# Designing a minibinder against an Actinomycetes YCII-related domain-containing protein

The target: MEAMFAHMNALNNDLTSAGEWVEGRGLGGPSLVKTVRAASDGQRQVTDGPAQAGRILAGYWVVDVDSEERALEIAARASACPGPGGKPGTDPVEVHRIPEEPKQA

The starting binder: PRRPRRRRFIVAATVDEEDPFLIIFFSAFIRLAQFYKRKGGGEITEEDERRMMRIARRYYRRYLARRRRRQ

Predicted complex (target, then binder):
Amino acid sequence: MEAMFAHMNALNNDLTSAGEWVEGRGLGGPSLVKTVRAASDGQRQVTDGPAQAGRILAGYWVVDVDSEERALEIAARASACPGPGGKPGTDPVEVHRIPEEPKQA
Amino acid sequence: PRRPRRRRFIVAATVDEEDPFLIIFFSAFIRLAQFYKRKGGGEITEEDERRMMRIARRYYRRYLARRRRRQ
């Protein structure tokens, strides 16, 4: 736990120092998730848990960076967060570019 | 002259749903880092880190207790 925490603190401090941190949210485990589907009759169907078994969103950051390469670098550091035994992690981290808003005419 | 506009990305961490450490770590850490950054600091000090660790341990203990009750 200490190695995991130190790793993520260092990453967060680097993002903050560089003005790259915009937002971040941690999410709970599967027990805090509900999945909702629309029905053709206008009702909704609600089930407990994630839509797909296997992997779940644990958290996210929104970052402002100078390049896509920097975003990939940040993601790699997040993926490498050590587990409880101190070995580097390899959990996948998705990087999504947010398109700029178009200008109004 | 203006600097080039920075680009914005979502960096989304996924975990195996059977790995309780990563889910709890991300939940506690990201929420607490957001709190400390918003409070006007910017640096996470050693004292802040100890406080964040104490809260993260509490979330982890609650998670384990909740799983035990479901079993």
């Amino acid at each position: 736990m200490e190695a995991m925490f130190a790793h993520m603190n260092a990453l967060n401090n680097d993002l903050t120092s560089a003005g790259e941190w915009v937002e971040g949210r941690g999410l709970g485990g599967p027990s805090l998730v509900k999945t909702v589907r629309a029905a053709s009759d206008g009702q909704r169907q609600v089930t407990d848990g994630p839509a797909q078994a296997g992997r779940i969103l644990a958290g996210y950051w929104v970052v402002d960076v100078d390049s896509e390469e920097r975003a990939l670098e940040i993601a790699a550091r997040a993926s490498a967060c050590p587990g409880p035994g101190g070995k580097p992690g390899t959990d996948p981290v998705e990087v999504h570019r947010i398109p700029e808003e178009p200008k109004q005419a | 002259p203006r600097r080039p506009r920075r680009r914005r990305f979502i960096v989304a961490a996924t975990v195996d749903e059977e790995d309780p450490f990563l889910i709890i770590f991300f939940s506690a850490f990201i929420r607490l880092a957001q709190f400390y950054k918003r409070k006007g600091g910017g640096e996470i000090t050693e004292e802040d880190e100890r406080r964040m660790m104490r809260i993260a341990r509490r979330y982890y203990r609650r998670y384990l207790a909740r799983r035990r009750r479901r079993q």

Every structure and binding outcome here was computed, and none was measured.

## The binder's strand and helical face

Let's begin with F9Y/E49Q. On the binder's strand, F9 lay against the target's V65, A71 and V95, while E49, in the second helix, touched target F5 and hydrogen-bonded to N9. This candidate was predicted to bind more tightly than the start and became the best design so far. Y9 sat much as F9 had, and Q49 kept its hydrogen bond and also reached target A6. Either mutation could have been responsible.

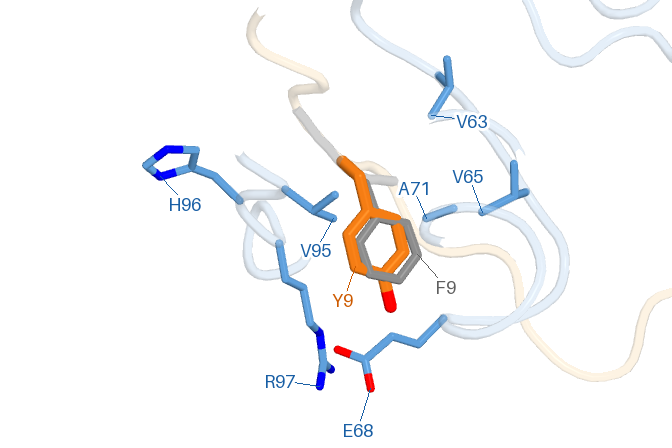
F9Y beside target V65, A71 and V95, with the old side chain gray, the new one orange and target residues blue. Throughout, dashed lines are the polar contacts of just the one model drawn; only those that persist from model to model count as bonds in the text.

Next came V15M/R31V/A33S. Strand residue V15 touched target A58, and in the first helix R31 met target G26 while A33 grazed N12. Together the mutations produced a predicted loss in binding and were dropped. M15 found no new partner, V31 touched target F5, and S33 hydrogen-bonded to the G26 backbone. The binder's strand lost some packing elsewhere, which may have outweighed these additions.

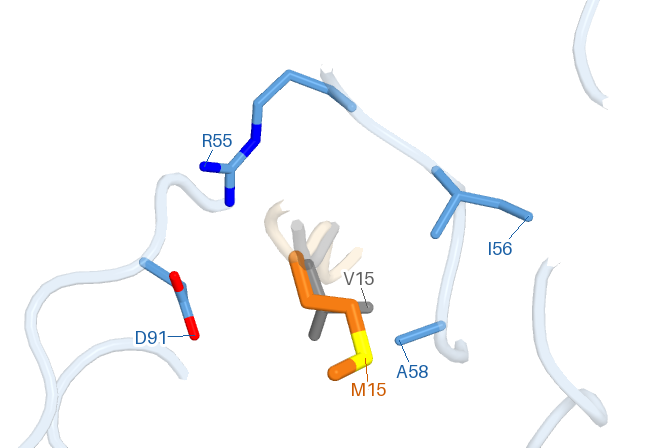
V15M with target I56 and A58.

Now consider I10R, at a strand position that rested on target Y60 and I98. The modelled binder was about as tight as the best design so far, so isoleucine stayed. Arginine kept both contacts and added packing on target H96, but the binder's T14 lost a hydrogen bond to target R55, perhaps an even trade.

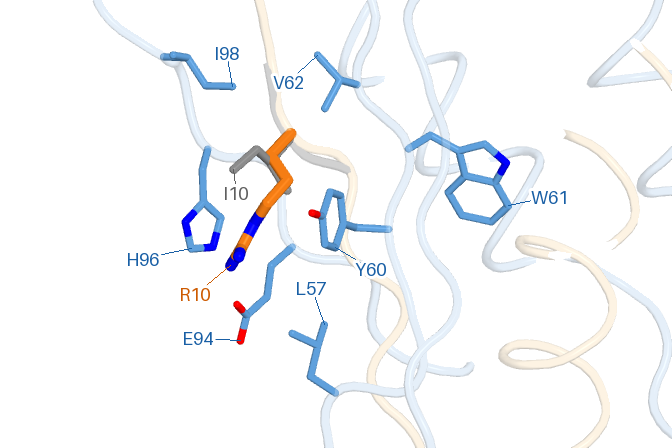
I10R with target Y60, H96 and I98.

In E17V/K37D/M52Y, binder E17 lay along target A53, G54 and I56, K37 touched T16 and W21, and M52 touched F5. Predicted affinity turned out lower, and the candidate was set aside. V17 kept the backbone pairing and Y52 still met target F5, but D37 no longer reached T16. The shorter, acidic side chain may have suited that spot poorly, though it was not tested alone.

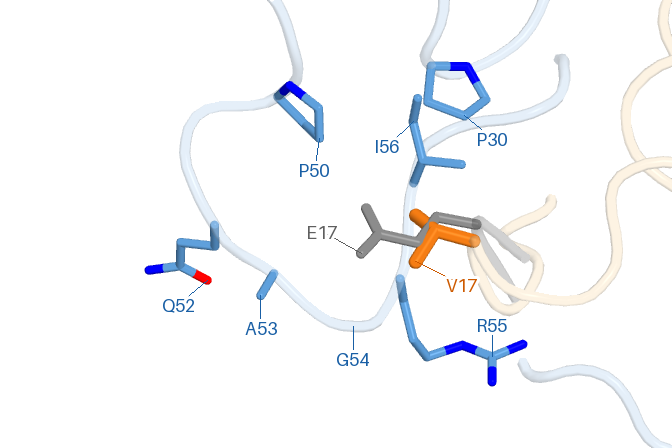
E17V with target G54, R55 and I56.

That brings us to V11L/E17A/I30F. Binder V11 touched target W61, V63 and A75, E17 lay by G54, and I30, on the first helix, covered G24 to G26, G59 and W61. According to the prediction, this variant bound better, and all three mutations were carried forward. L11 reached target I74 and V95, F30 added Y60, and A17 kept its backbone pairing. The larger hydrophobic side chains plausibly filled the interface better, and target glycines would leave room for a ring.

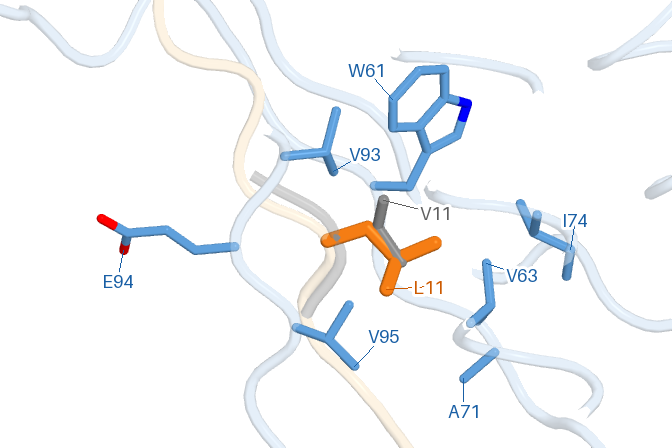
V11L with target W61, V63, I74 and V95.

## The helices over the target's N-terminal end

Take F30I/I44L/M53R. Binder F30 rested on target Y60 and W61, loop residue I44 touched N9 and made a backbone hydrogen bond to N13, and M53 lay on E2 and F5. The model made this candidate far looser than the best design so far, which stood. I30 lost target Y60, L44 lost the N13 bond, and R53 had no lasting partner. Any of these could have contributed.

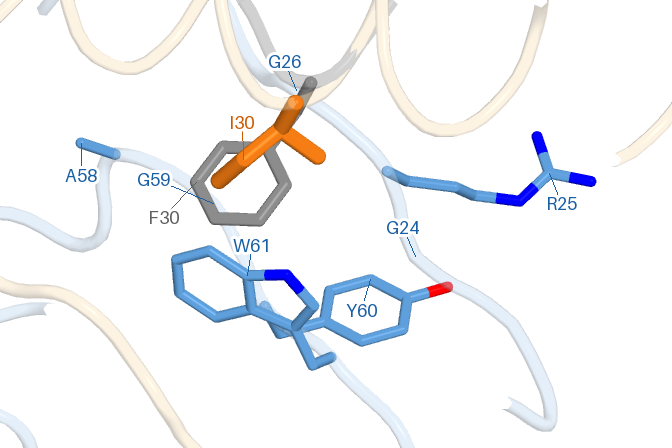
F30I with target G26, Y60 and W61.

F21L/F25N/A56N changed both helices. Binder F21 touched target M1, M4 and P84, F25 touched M4, F5, M8 and C81, and A56 sat against M1 and F5. The result was a large loss in predicted binding, and the mutations were discarded. N56 kept its neighbours, but L21 lost steady contact and N25 held only target M4. Taking two rings off such a nonpolar patch was the likely cost.

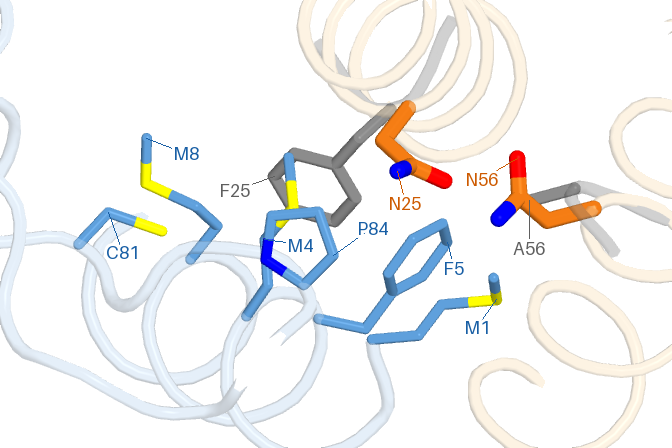
F25N and A56N with target M1, M4, F5 and M8.

We turn to R8L/T14S/M53K. Binder R8 formed a salt bridge with target D64 and lay on V22, V62 and I98. T14 hydrogen-bonded to target R55 and P92, and M53 covered E2 and F5. The computed binder was much looser than the best design so far and was not kept. L8 gave up the salt bridge and both valines, S14 retained only backbone bonds, and K53 kept the same neighbours. Lost strand contacts and a charge beside target F5 were both possible causes.

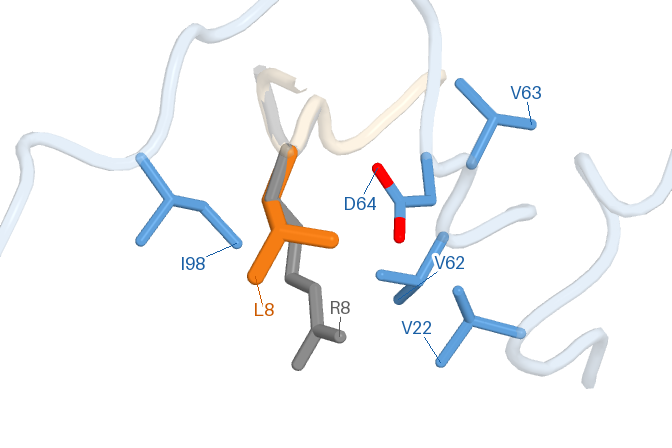
R8L with target V22, V62, D64 and I98.

## Along the strand and into the first helix

R7S altered the loop before the strand, where binder R7 paired its backbone with target V65 and lay against the like-charged R97. Predicted affinity was essentially unchanged, and arginine stayed. Serine kept the backbone bond and removed the charge pairing, while the binder's R8 lost its salt bridge to target D64. These effects may have cancelled.

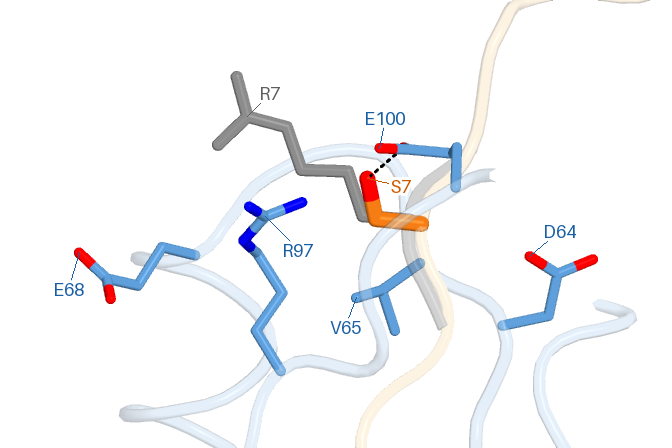
R7S with target V65 and R97.

What about T14L? This threonine hydrogen-bonded to target R55 and P92 and touched E94. The variant was predicted to bind no differently from the best design so far and was not adopted. Leucine kept the backbone pairing with target P92 and lay against R55, L57 and E94, so packing apparently made up for the lost hydrogen bonds.

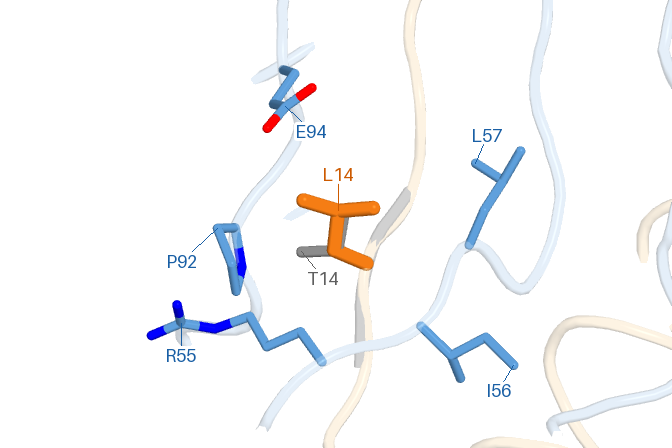
T14L with target R55, L57, P92 and E94.

Then came R7Y/F29Y/Q34E. Binder R7 lay by target R97, F29 touched F5, M8, N9, N12 and W61, and Q34 hydrogen-bonded to R25. The prediction put this candidate on par with the best design so far, which remained. Y7 touched target D66, E34 made a salt bridge with R25, and Y29 gained hydrogen bonds around N9 and N12 but lost W61. Polar groups must shed water to pair up, which may explain the lack of gain.

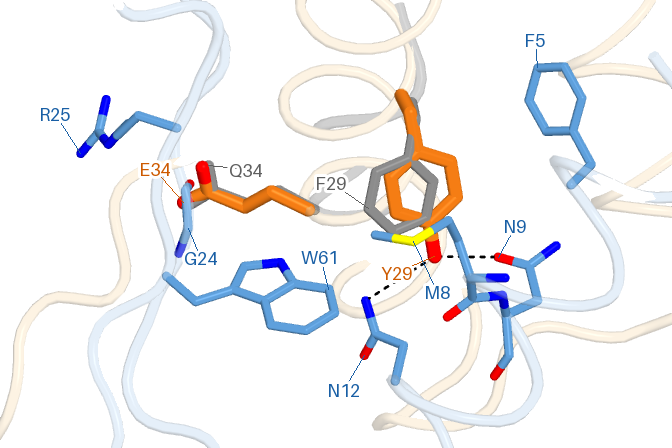
F29Y and Q34E with target M8, N9, N12 and R25.

Y9F/F29Y removed a hydroxyl from the binder ring beside target V65 and V95, and added one to the ring beside M8 and W61. This produced no net change in predicted binding, and neither mutation was kept. F9 made the same contacts as tyrosine, while Y29 again exchanged target W61 for hydrogen bonds. Unless their effects offset, neither hydroxyl mattered much.

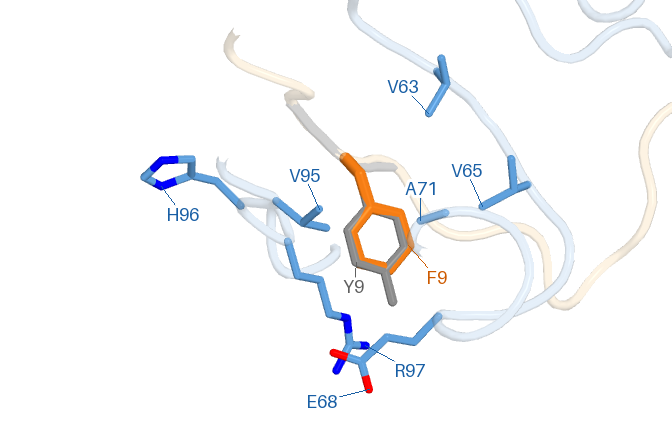
Y9F with target V65, A71 and V95.

I10R then returned on the current background, where isoleucine still touched target Y60 and I98. The modelled binder was tighter than the best design so far and replaced it. Arginine left target I98, kept Y60, and both packed on and hydrogen-bonded to H96. That bond was absent when the same mutation made no difference earlier, so its value probably depended on the surrounding design.

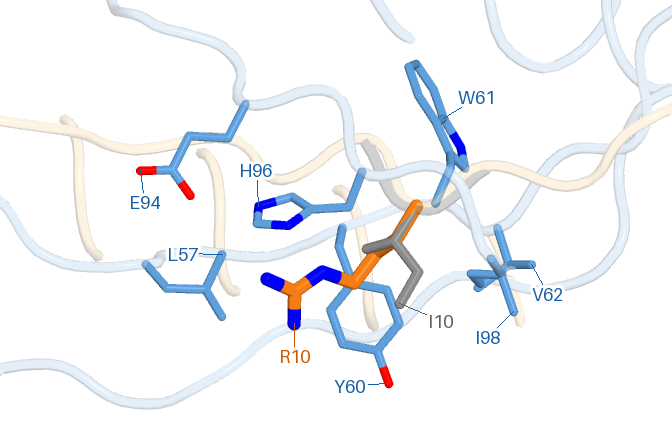
I10R with target Y60, E94 and H96.

## The hydrophobic patch and its neighbours

Here is M53K by itself, changing the binder methionine that lay across target E2 and F5. Predicted affinity turned out far lower, and methionine stayed. Lysine kept both neighbours and even formed a salt bridge with E2, so the contacts alone don't explain the drop. Perhaps target F5 needed nonpolar cover, which would fit the large losses in both earlier candidates with a positive charge here.

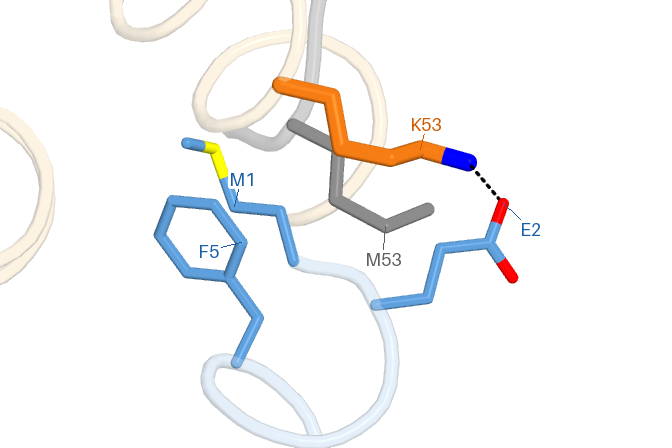
M53K with target M1, E2 and F5.

In Y9F/R10I/F21E, binder Y9 lay by target V95, R10 hydrogen-bonded to H96, and F21 covered M1, M4 and P84. The prediction had this variant binding worse than the best design so far, and it was dropped. F9 kept its contacts, I10 traded the side-chain hydrogen bond for target I98, and E21 held only P84. Undoing I10R and uncovering the two methionines probably both counted.

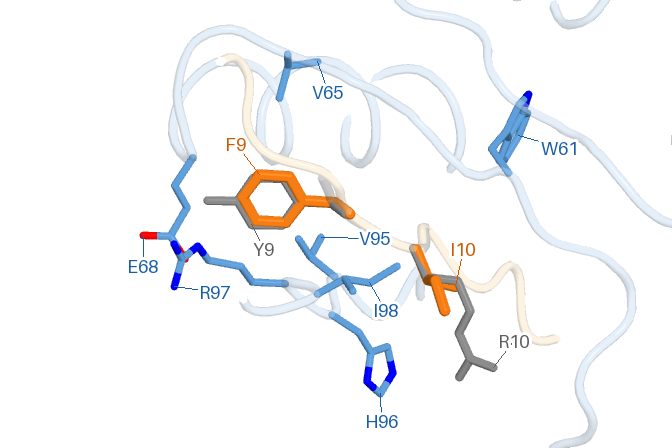
Y9F and R10I with target V95, H96 and I98.

R7K/R10K/F21A revisited binder R7 beside target R97, R10 on Y60 and H96, and F21 over the methionines. This candidate was computed to be looser and was also left behind. K7 behaved like arginine, K10 lacked the side-chain bond to target H96, and A21 merely brushed P84. Again the changes at 10 and 21 came together, so their shares could not be separated.

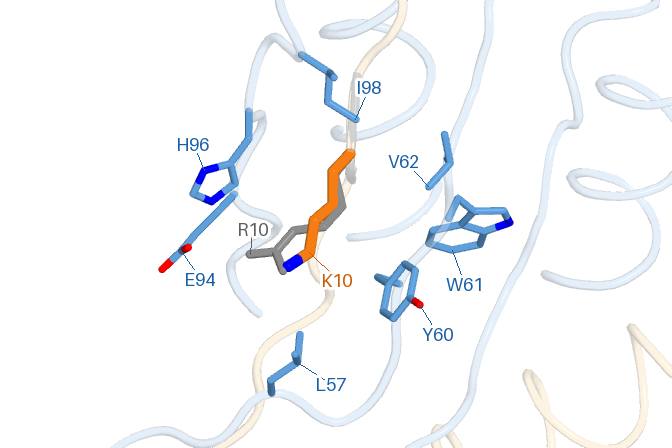
R10K with target Y60, H96 and I98.

Now A17R/F26H/F29L. Binder A17 touched target R55 and I56, F26 touched M8 and C81, and F29 spanned F5, M8, N9, N12 and W61. The mutations produced a large predicted loss in binding and were not kept. R17 reached out to target P50 and Q52, but H26 left its hydrophobic partners and L29 held only F5 and M8. Thinner aromatic packing seemed the likeliest reason.

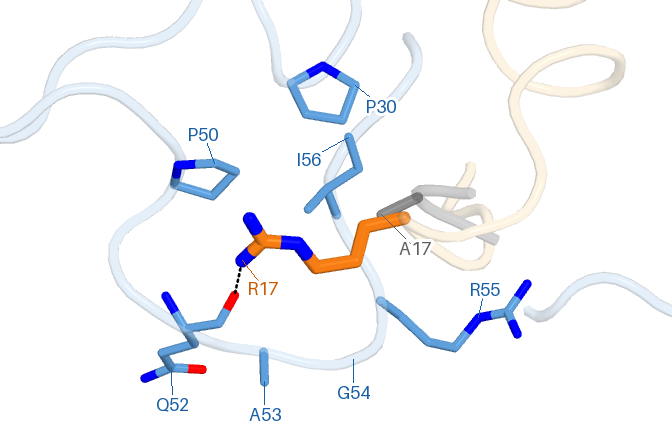
A17R with target P50, Q52, G54 and I56.

## Strand pairing and the end of the first helix

Consider A13V/D16S/K37R. Binder A13 paired its backbone with target A58 and G59, D16 grazed G54 and R55, and K37 touched T16 and W21. The resulting binder was predicted to be tighter than the best design so far and took its place. S16 lay against target R55, and R37 hydrogen-bonded to T16.

The pose also shifted, with the strand sliding by two residues. V13 now paired with target W61 and touched A75, L11 took over the site by V95, and R10 inherited R8's salt bridge to D64. Valine favors strands and may have suited this register, but no mutation was tested alone.

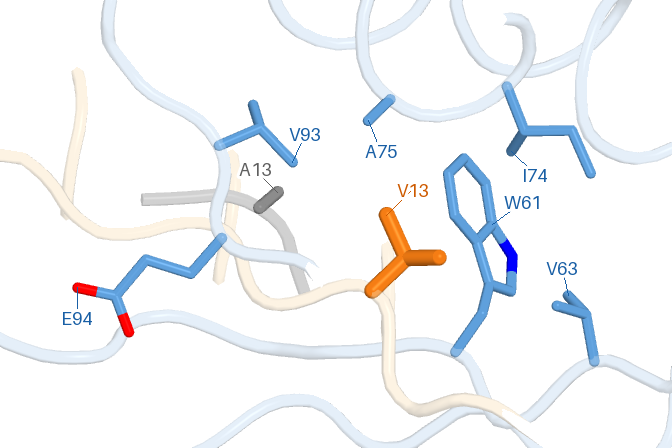
A13V with target W61, V63 and A75, showing the old binder laid onto the new pose.

## What the target wants

That candidate was the best overall, with a confidently modelled interface and far better predicted binding than the start. It carried F9Y/I10R/V11L/A13V/D16S/E17A/I30F/K37R/E49Q.

Its sequence: PRRPRRRRYRLAVTVSAEDPFLIIFFSAFFRLAQFYRRKGGGEITEEDQRRMMRIARRYYRRYLARRRRRQ

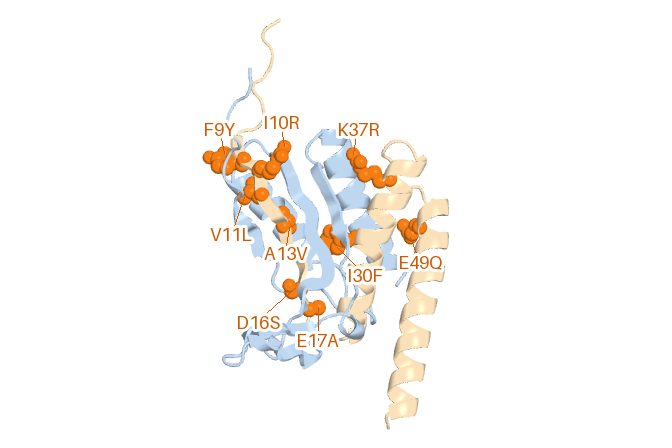
The final complex, with the target pale blue, the binder pale orange and side chains that differ from the start as orange spheres.

The predictions favored a binder strand paired along target I56 to V65 and E94 to I98. In the final register, it offered hydrophobic side chains at 11, 13 and 15, and arginines at 7 and 10 for target D66 and D64. Because the strand slid, its earlier lessons are best tied to target sites.

On the helices, the predictions favored aromatic rings at binder positions 21, 25, 26, 29 and 30, covering target M1, M4, F5, M8 and W61, with tyrosine tolerated at 29. Those preferences came from combined mutations. The clearest single lesson was to keep methionine at 53, over target F5. By these models, a designer should avoid positive charge there, avoid shrinking the rings or giving them up for polar residues, and not assume that an extra hydrogen bond or salt bridge will tighten binding.